The surface covered by this nanobody is rich in aromatic side chains: a loop presents a tryptophan close to a lysine, and further tryptophans lie nearby with a tyrosine, a methionine and a leucine. It belongs to a bacterial protein of the nuclear transport factor 2 family. All structures and binding outcomes here come from prediction, and none has been measured.

Target sequence: MKLQNVFIGVLCLACFTTVQAQSDKEQVQAAILDYVEGIYEVQPERIKRSVHPQLMKKGFWRPQDQSAYKDETVMTFDQLVELAGKWNAKGWLPEDAPKEIEIYDVLDKTAVAKLTAYWGVDYFHLAKYDDKWMITNVLWQSLPAQEKVAQND

Starting binder sequence: EVQLVESGGGLVQPGGSLTLSCAASGSIGIIPVMAWYRQAPGKKRELVAEIINAGKINYMDSVKGRFTISRDNAKNSVYLQMNSLRAEDTAVYYCAAEAYRSAFVIDLHWGQGTLVTVSS

Modelled complex:
């Protein structure tokens, strides 16, 4: 009876832990999807619900066909919301534009993730506020120029 | 800074043809939209044709079937082939581009204009 209860207790803890971790991870992924799809699909309301109003966003932009990154670009929450309403408003983005999400870690209150999108790479910090995961920090850069092909001997 | 340079304007008889060209240069990111506008004397400047980076094209109704817009993204250039020209096509034609000047600033840029005169 004690061993059977301990075994059932361990399984219940494992099940509970697994379910809780998947729920938080799924919410983190949903917030990042809201971010990228909010911009791709011209839906600024998805930015408002997935990004914290005290957003700290900065990054490095590289114009197409140029070799140098420009100076650091800083963006506020309101500027990001405005950008989401304008960036693809003419529907110029290719349908196969990337939105690859890689979640590195999800804890009880904080998370770290990476998005690869049409504009470049975004590194995210997320935090949980009143049971809702929100993006608090973005450090990003434009993609580098065409990558070098591995050299043969 | 983005600069647009038009060429190809001139005098042509009704029913004739003309090709306008425009090249964009300068510190340019992605150019979502390139377009041709025109302005006849005493009238508002109006969109003639636009071509979006993904290939979508829009024409004003009065030029459909007569004008063809195309772009060469490698040269950052846009072209307007004008066929079956009419007197009412007489105008200054302006190249326009919606282009990113920075990561998040998209601006509408204009060329100097090229005059097209359709007259017998």
């Amino acid at each position: 009876m004690k061993l059977q209860n301990v075994f059932i207790g361990v399984l219940c803890l494992a099940c509970f832990t697994t379910v809780q971790a998947q729920s938080d991870k799924e919410q983190v992924q949903a917030a990042i999807l809201d971010y990228v799809e909010g911009i791709y699909e011209v839906q600024p309301e998805r930015i408002k619900r997935s990004v914290h109003p005290q957003l700290m966003k900065k990054g490095f932009w590289r114009p197409q066909d140029q070799s140098a990154y420009k100076d650091e670009t800083v963006m506020t929450f309101d500027q990001l919301v405005e950008l989401a309403g304008k960036w693809n408003a003419k529907g110029w983005l290719p349908e196969d534009a990337p939105k690859e999400i890689e979640i590195y870690d999800v804890l009880d209150k904080t998370a770290v993730a990476k998005l690869t999108a049409y504009w470049g790479v975004d590194y995210f910090h997320l935090a949980k506020y009143d049971d809702k995961w929100m993006i608090t920090n973005v450090l990003w850069q434009s993609l580098p120029a065409q990558e070098k092909v591995a050299q043969n001997d | 800074e983005v600069q647009l340079v038009e060429s190809g304007g001139g005098l042509v008889q009704p029913g004739g043809s003309l090709t306008l060209s425009c090249a964009a240069s300068g510190s340019i990111g992605i150019i979502p939209v390139m377009a041709w506008y025109r302005q006849a004397p005493g009238k508002k400047r109006e969109l003639v044709a636009e071509i979006i980076n993904a290939g979508k094209i829009n024409y004003m109704d009065s030029v459909k079937g007569r004008f063809t817009i195309s772009r060469d993204n490698a040269k950052n250039s846009v072209y307007l082939q004008m066929n079956s020209l009419r007197a009412e096509d007489t105008a200054v034609y302006y190249c326009a581009a919606e282009a990113y000047r920075s990561a998040f600033v998209i601006d509408l840029h204009w060329g100097q204009g090229t005059l097209v005169t359709v007259s017998s």

Numbering runs sequentially along each chain, without an antibody scheme. At the start, binder I30, P32, I52 and A54 gather around target W92, and binder E98 forms a salt bridge with target K90. Further along CDR3, Y100 meets target W87, while F104 rests against target K57, M75, L83 and W140. Each design is made from and compared with the reference, the best design so far.

## Design 1: E98Y and R101F

Together, E98Y and R101F in CDR3 are expected to hurt binding. In the reference, E98 pairs with target K90 and R101 only grazes target W61. The variant cannot be placed reliably on the target. Loss of the salt bridge is a plausible cause, but the two effects cannot be separated.

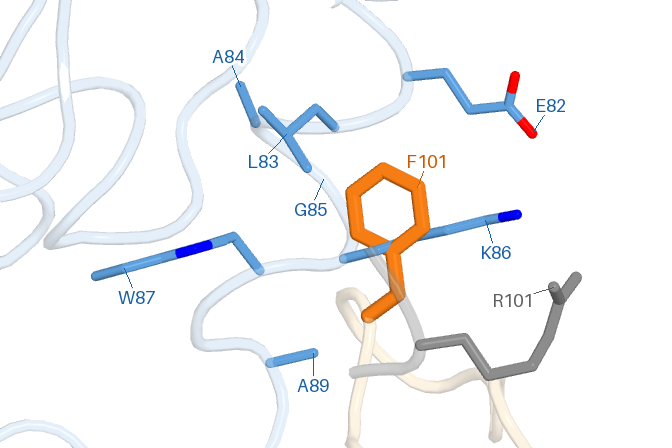
R101F, with the variant overlaid on the reference pose, showing the old side chain in gray, the new in orange and target residues including L83, K86 and W87 in blue. Only one of the repeated predictions is pictured each time, with dashes for its possible hydrogen bonds; the discussion ignores those that don't recur across predictions.

## Design 2: A103G and D107E

The CDR3 pair A103G and D107E is predicted to be harmless, without benefit. Glycine trades alanine's packing against target W61 and W140 for a backbone hydrogen bond to target E72, perhaps an even exchange. Neither acid at binder position 107 holds a lasting contact. The reference stays.

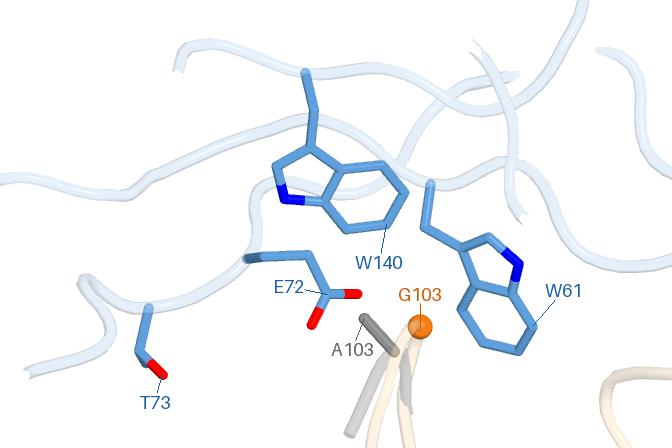
A103G with target W61, E72, T73 and W140.

## Design 3: I52E

I52E in CDR2 is predicted to be very harmful. Isoleucine lies against target K90 and W92, whereas the glutamate variant has no dependable modelled placement. Despite the nearby lysine, a charge probably suits this spot beside the tryptophan ring poorly.

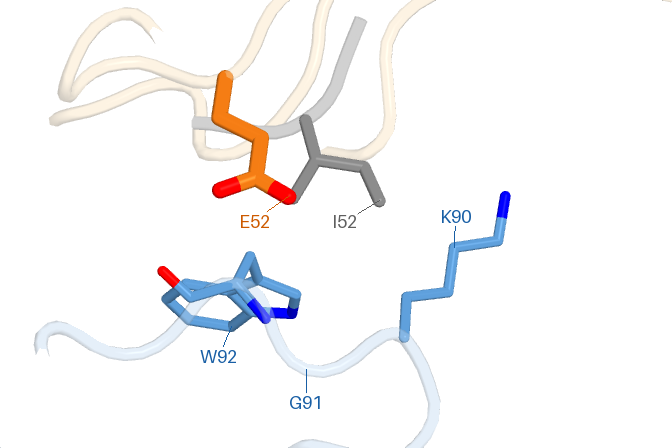
I52E with target K90, G91 and W92.

## Design 4: A54I

A54I, also in CDR2, is expected to help. Alanine reaches only target W92, while isoleucine extends to P94 as well. The larger nonpolar side chain likely buries more of this loop's ring surfaces. This design becomes the reference.

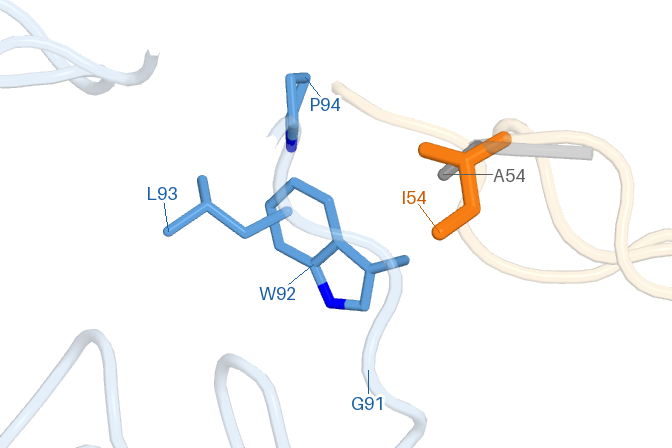
A54I with target G91, W92, L93 and P94.

## Design 5: R101G

The CDR3 replacement R101G is expected to hurt. Arginine and glycine both merely brush target W61, so direct contacts do not explain the result. Elsewhere, binder E50 gains a salt bridge to target K90, and binder N76 loses its hydrogen bond to target Q64.

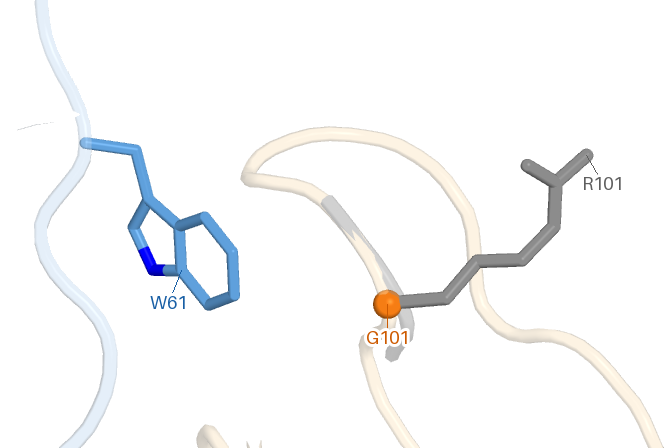
R101G with target W61.

## Design 6: I52T and N53M

Combining I52T and N53M in CDR2 is predicted to be helpful. Threonine keeps the contact with target W92, and methionine settles against that ring, which asparagine hardly reached. Binder E50, K56 and Y100 gain contacts with target K90, G91 and W61, respectively, although hydrogen bonds to target Q64 disappear. Fuller coverage of W92 may explain the gain, but neither replacement is tested alone. Both enter the reference.

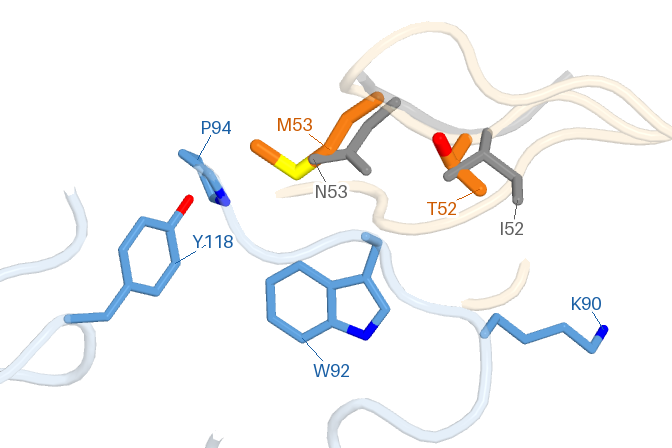
I52T and N53M with target K90, W92, P94 and Y118.

## Design 7: F104Y

F104Y in CDR3 is expected to make little difference. Tyrosine still lies against target M75 and W140, gives up L83, reaches K57 and E72, and hydrogen-bonds to W140. The site appears to accept either aromatic ring, with no net reward for the hydroxyl. The reference keeps phenylalanine.

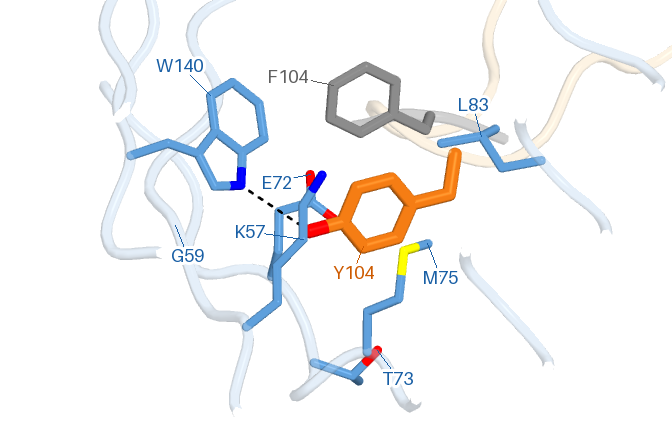
F104Y with target K57, E72, M75, L83 and W140.

## Design 8: P32Y

In CDR1, P32Y is predicted to be harmless but no improvement. Both residues contact target W92. Binder I30 loses target W92 and Y118, which may cancel gains such as binder M53 reaching target P94. Proline is retained.

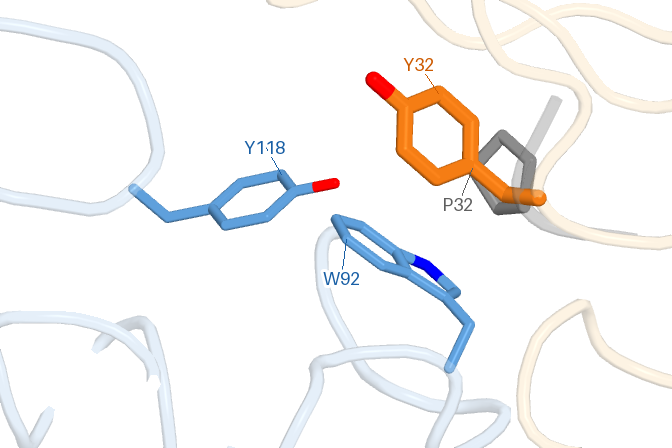
P32Y with target W92 and Y118.

## Design 9: I28F

I28F in CDR1 is predicted to be harmful. Either side chain only skims the target loop around P63, so the ring adds no firm contact. Binder Y100 and A103 lose their packing against target W61 and T73, respectively, suggesting an indirect cost to CDR3.

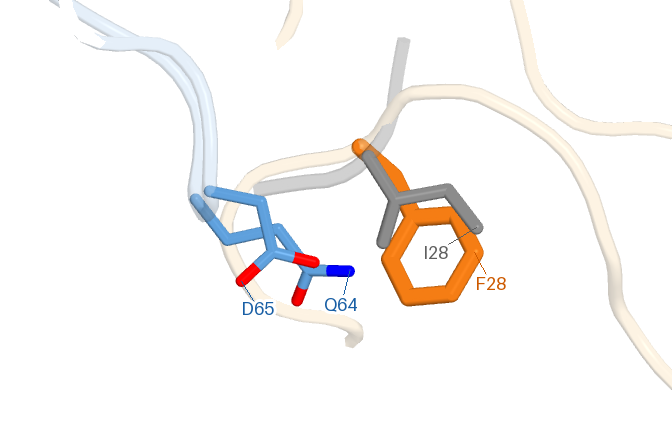
I28F with target Q64 and D65.

## Design 10: P32H and I54K

P32H in CDR1 with I54K in CDR2 is expected to hurt greatly. Histidine keeps target W92 and adds a hydrogen bond to Y118. Lysine also keeps W92 but loses isoleucine's contacts with target L93 and P94, and the binder shifts. The lost nonpolar packing is a likely contributor, though this pair does not isolate it.

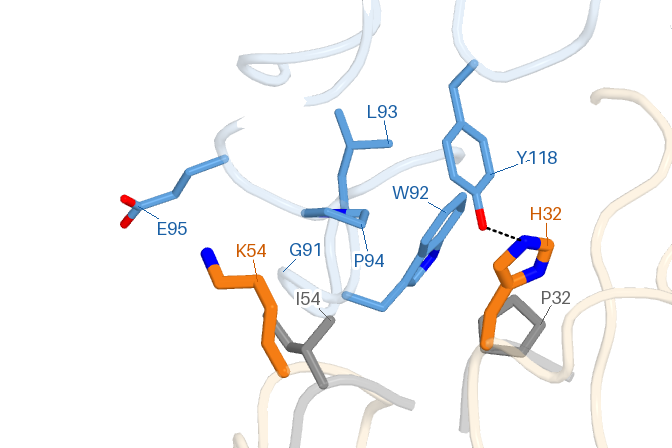
P32H and I54K with target W92, L93, P94 and Y118.

## Design 11: G29L

The CDR1 replacement G29L is predicted to be very harmful. Glycine scarcely meets target P63 and D65, while leucine lies against W61 and makes a backbone hydrogen bond to Q64. However, binder Y100 loses target W61 and its hydrogen bond to W87, and binder I30 loses target Y118. The added bulk seems to displace more useful contacts.

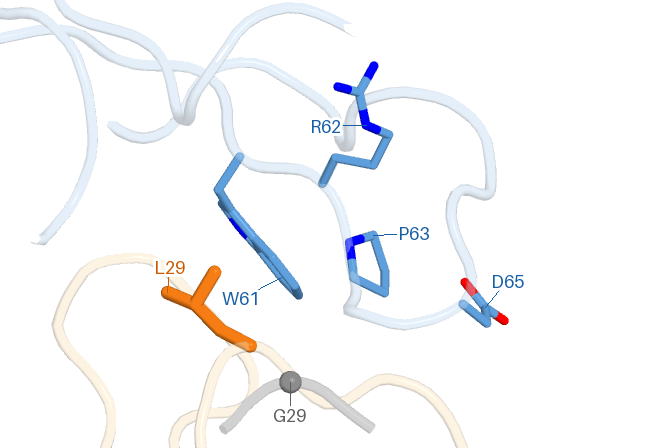
G29L with target W61, R62, P63 and D65.

## Design 12: S27A

S27A in CDR1 is expected to help. Serine has only glancing contact with target Q66 and K70, as alanine does with D65. The benefit may be indirect, since binder I28 now rests on target W61 and binder E50 packs against target K90. This design becomes the reference.

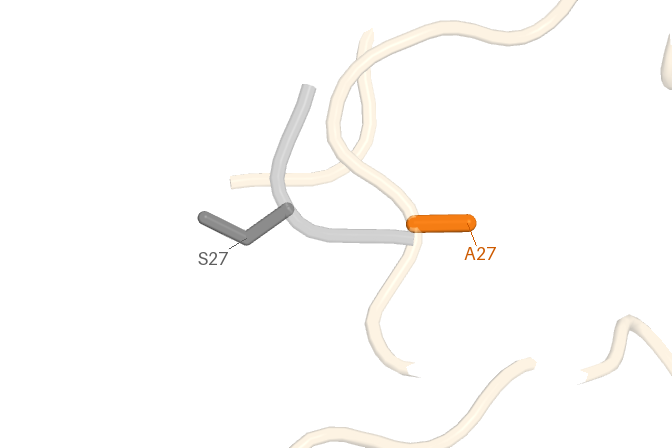
S27A, with the previous binder overlaid on the new pose and no target residue near enough to draw.

## Design 13: I28F and G29Y

Made together in CDR1, I28F and G29Y are predicted to be harmful. Position 28 exchanges target W61 and P63 for packing and a backbone hydrogen bond with Q64. Position 29 loses its backbone hydrogen bond to target D65, and tyrosine finds only marginal contacts. The binder shifts and its Y100 again leaves target W61, suggesting that this stretch accommodates extra bulk poorly.

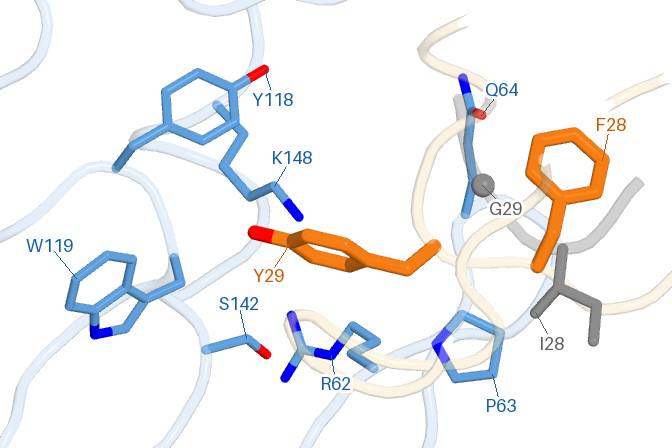
I28F and G29Y with target R62, P63, Q64, Y118 and W119.

## Design 14: Y100M and F104T

Y100M and F104T in CDR3 are jointly expected to hurt. Methionine lies against target W87 and W92 but lacks tyrosine's hydrogen bond to W87 and contact with W61. Threonine retains target M75 and L83 without reaching K57 or W140 as phenylalanine did. Losing either aromatic ring could be responsible.

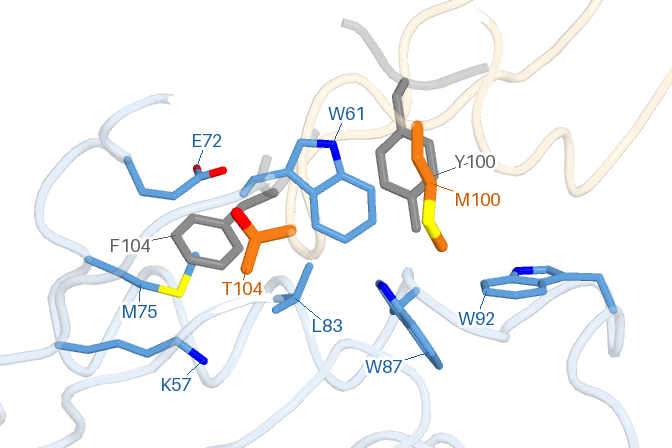
Y100M and F104T with target K57, W61, M75, L83, W87, W92 and W140.

## Design 15: I54R

I54R in CDR2 is expected to hurt severely. Arginine keeps target W92 and forms a salt bridge with E95, but gives up L93 and P94. Lysine lost the same contacts in design 10, supporting the inference that nonpolar packing matters more here than a charge pair, which water can readily screen.

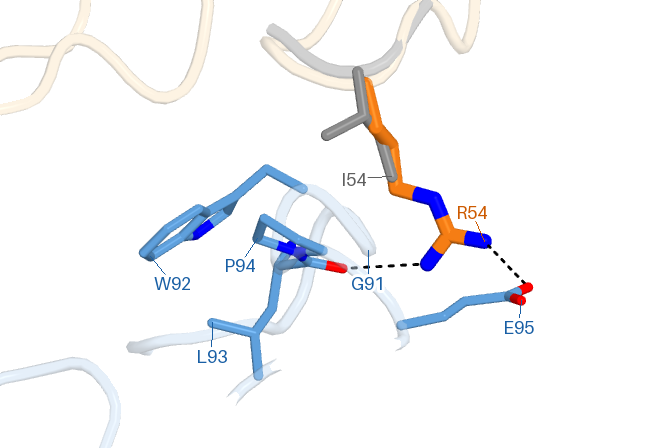
I54R with target W92, L93, P94 and E95.

## Design 16: A103R

In CDR3, A103R is predicted to be highly harmful. Arginine leaves alanine's partner, target W61, and hydrogen-bonds to E72 and T73, while binder G29 loses its bond to target D65. Given that glycine was tolerated in design 2, this position probably suits a small residue better than a long, charged one.

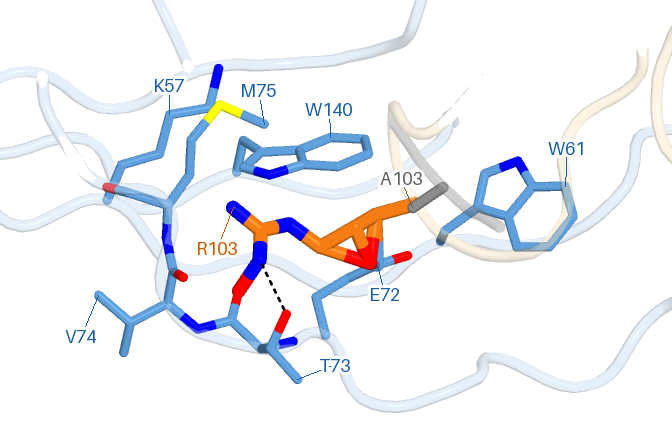
A103R with target W61, E72, T73 and W140.

## Design 17: T52R

T52R in CDR2 is expected to hurt greatly. Threonine's packing against target W92 gives way to a hydrogen bond from arginine to the backbone of target K90, and binder I28, G29 and E50 also lose contacts. Together with I52E, this suggests that the position disfavors charge of either sign.

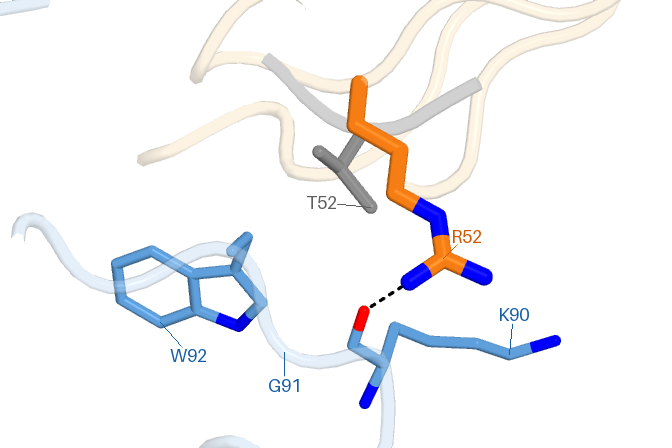
T52R with target K90, G91 and W92.

## The final design and the target's preferences

Design 12 is the best overall. It carries S27A, I52T, N53M and A54I, is predicted to be far better than the start, and has a confidently modelled interface.

Final binder sequence: EVQLVESGGGLVQPGGSLTLSCAASGAIGIIPVMAWYRQAPGKKRELVAEITMIGKINYMDSVKGRFTISRDNAKNSVYLQMNSLRAEDTAVYYCAAEAYRSAFVIDLHWGQGTLVTVSS

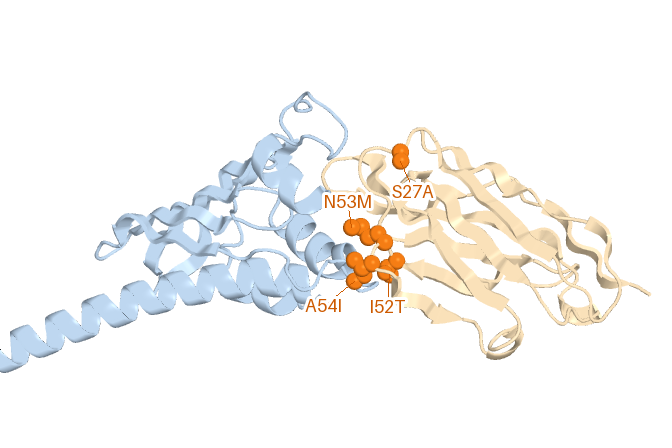
The final complex, with the target in pale blue, the binder in pale orange and side chains that differ from the start as orange spheres.

The predictions favor a binder that surrounds target W92 with uncharged side chains, here I30, P32, T52, M53 and I54. Position 54 does best with a nonpolar residue long enough to reach target P94, and threonine at 52 with methionine at 53 is favored as a pair. Acidic residues fit at binder positions 50 and 98, where they pair with target K90.

In CDR3, the favored arrangement is tyrosine at 100 against target W61 and W87, a small residue at 103, and phenylalanine or tyrosine at 104 against target M75 and W140. Arginine is preferred to glycine at 101, for reasons the contacts leave unclear. In CDR1, the predictions favor alanine at 27, isoleucine at 28 and glycine at 29.

They argue against charge at binder position 52, long basic side chains at 54 or 103, and added bulk at 28 or 29, even when such replacements bring a new hydrogen bond or salt bridge.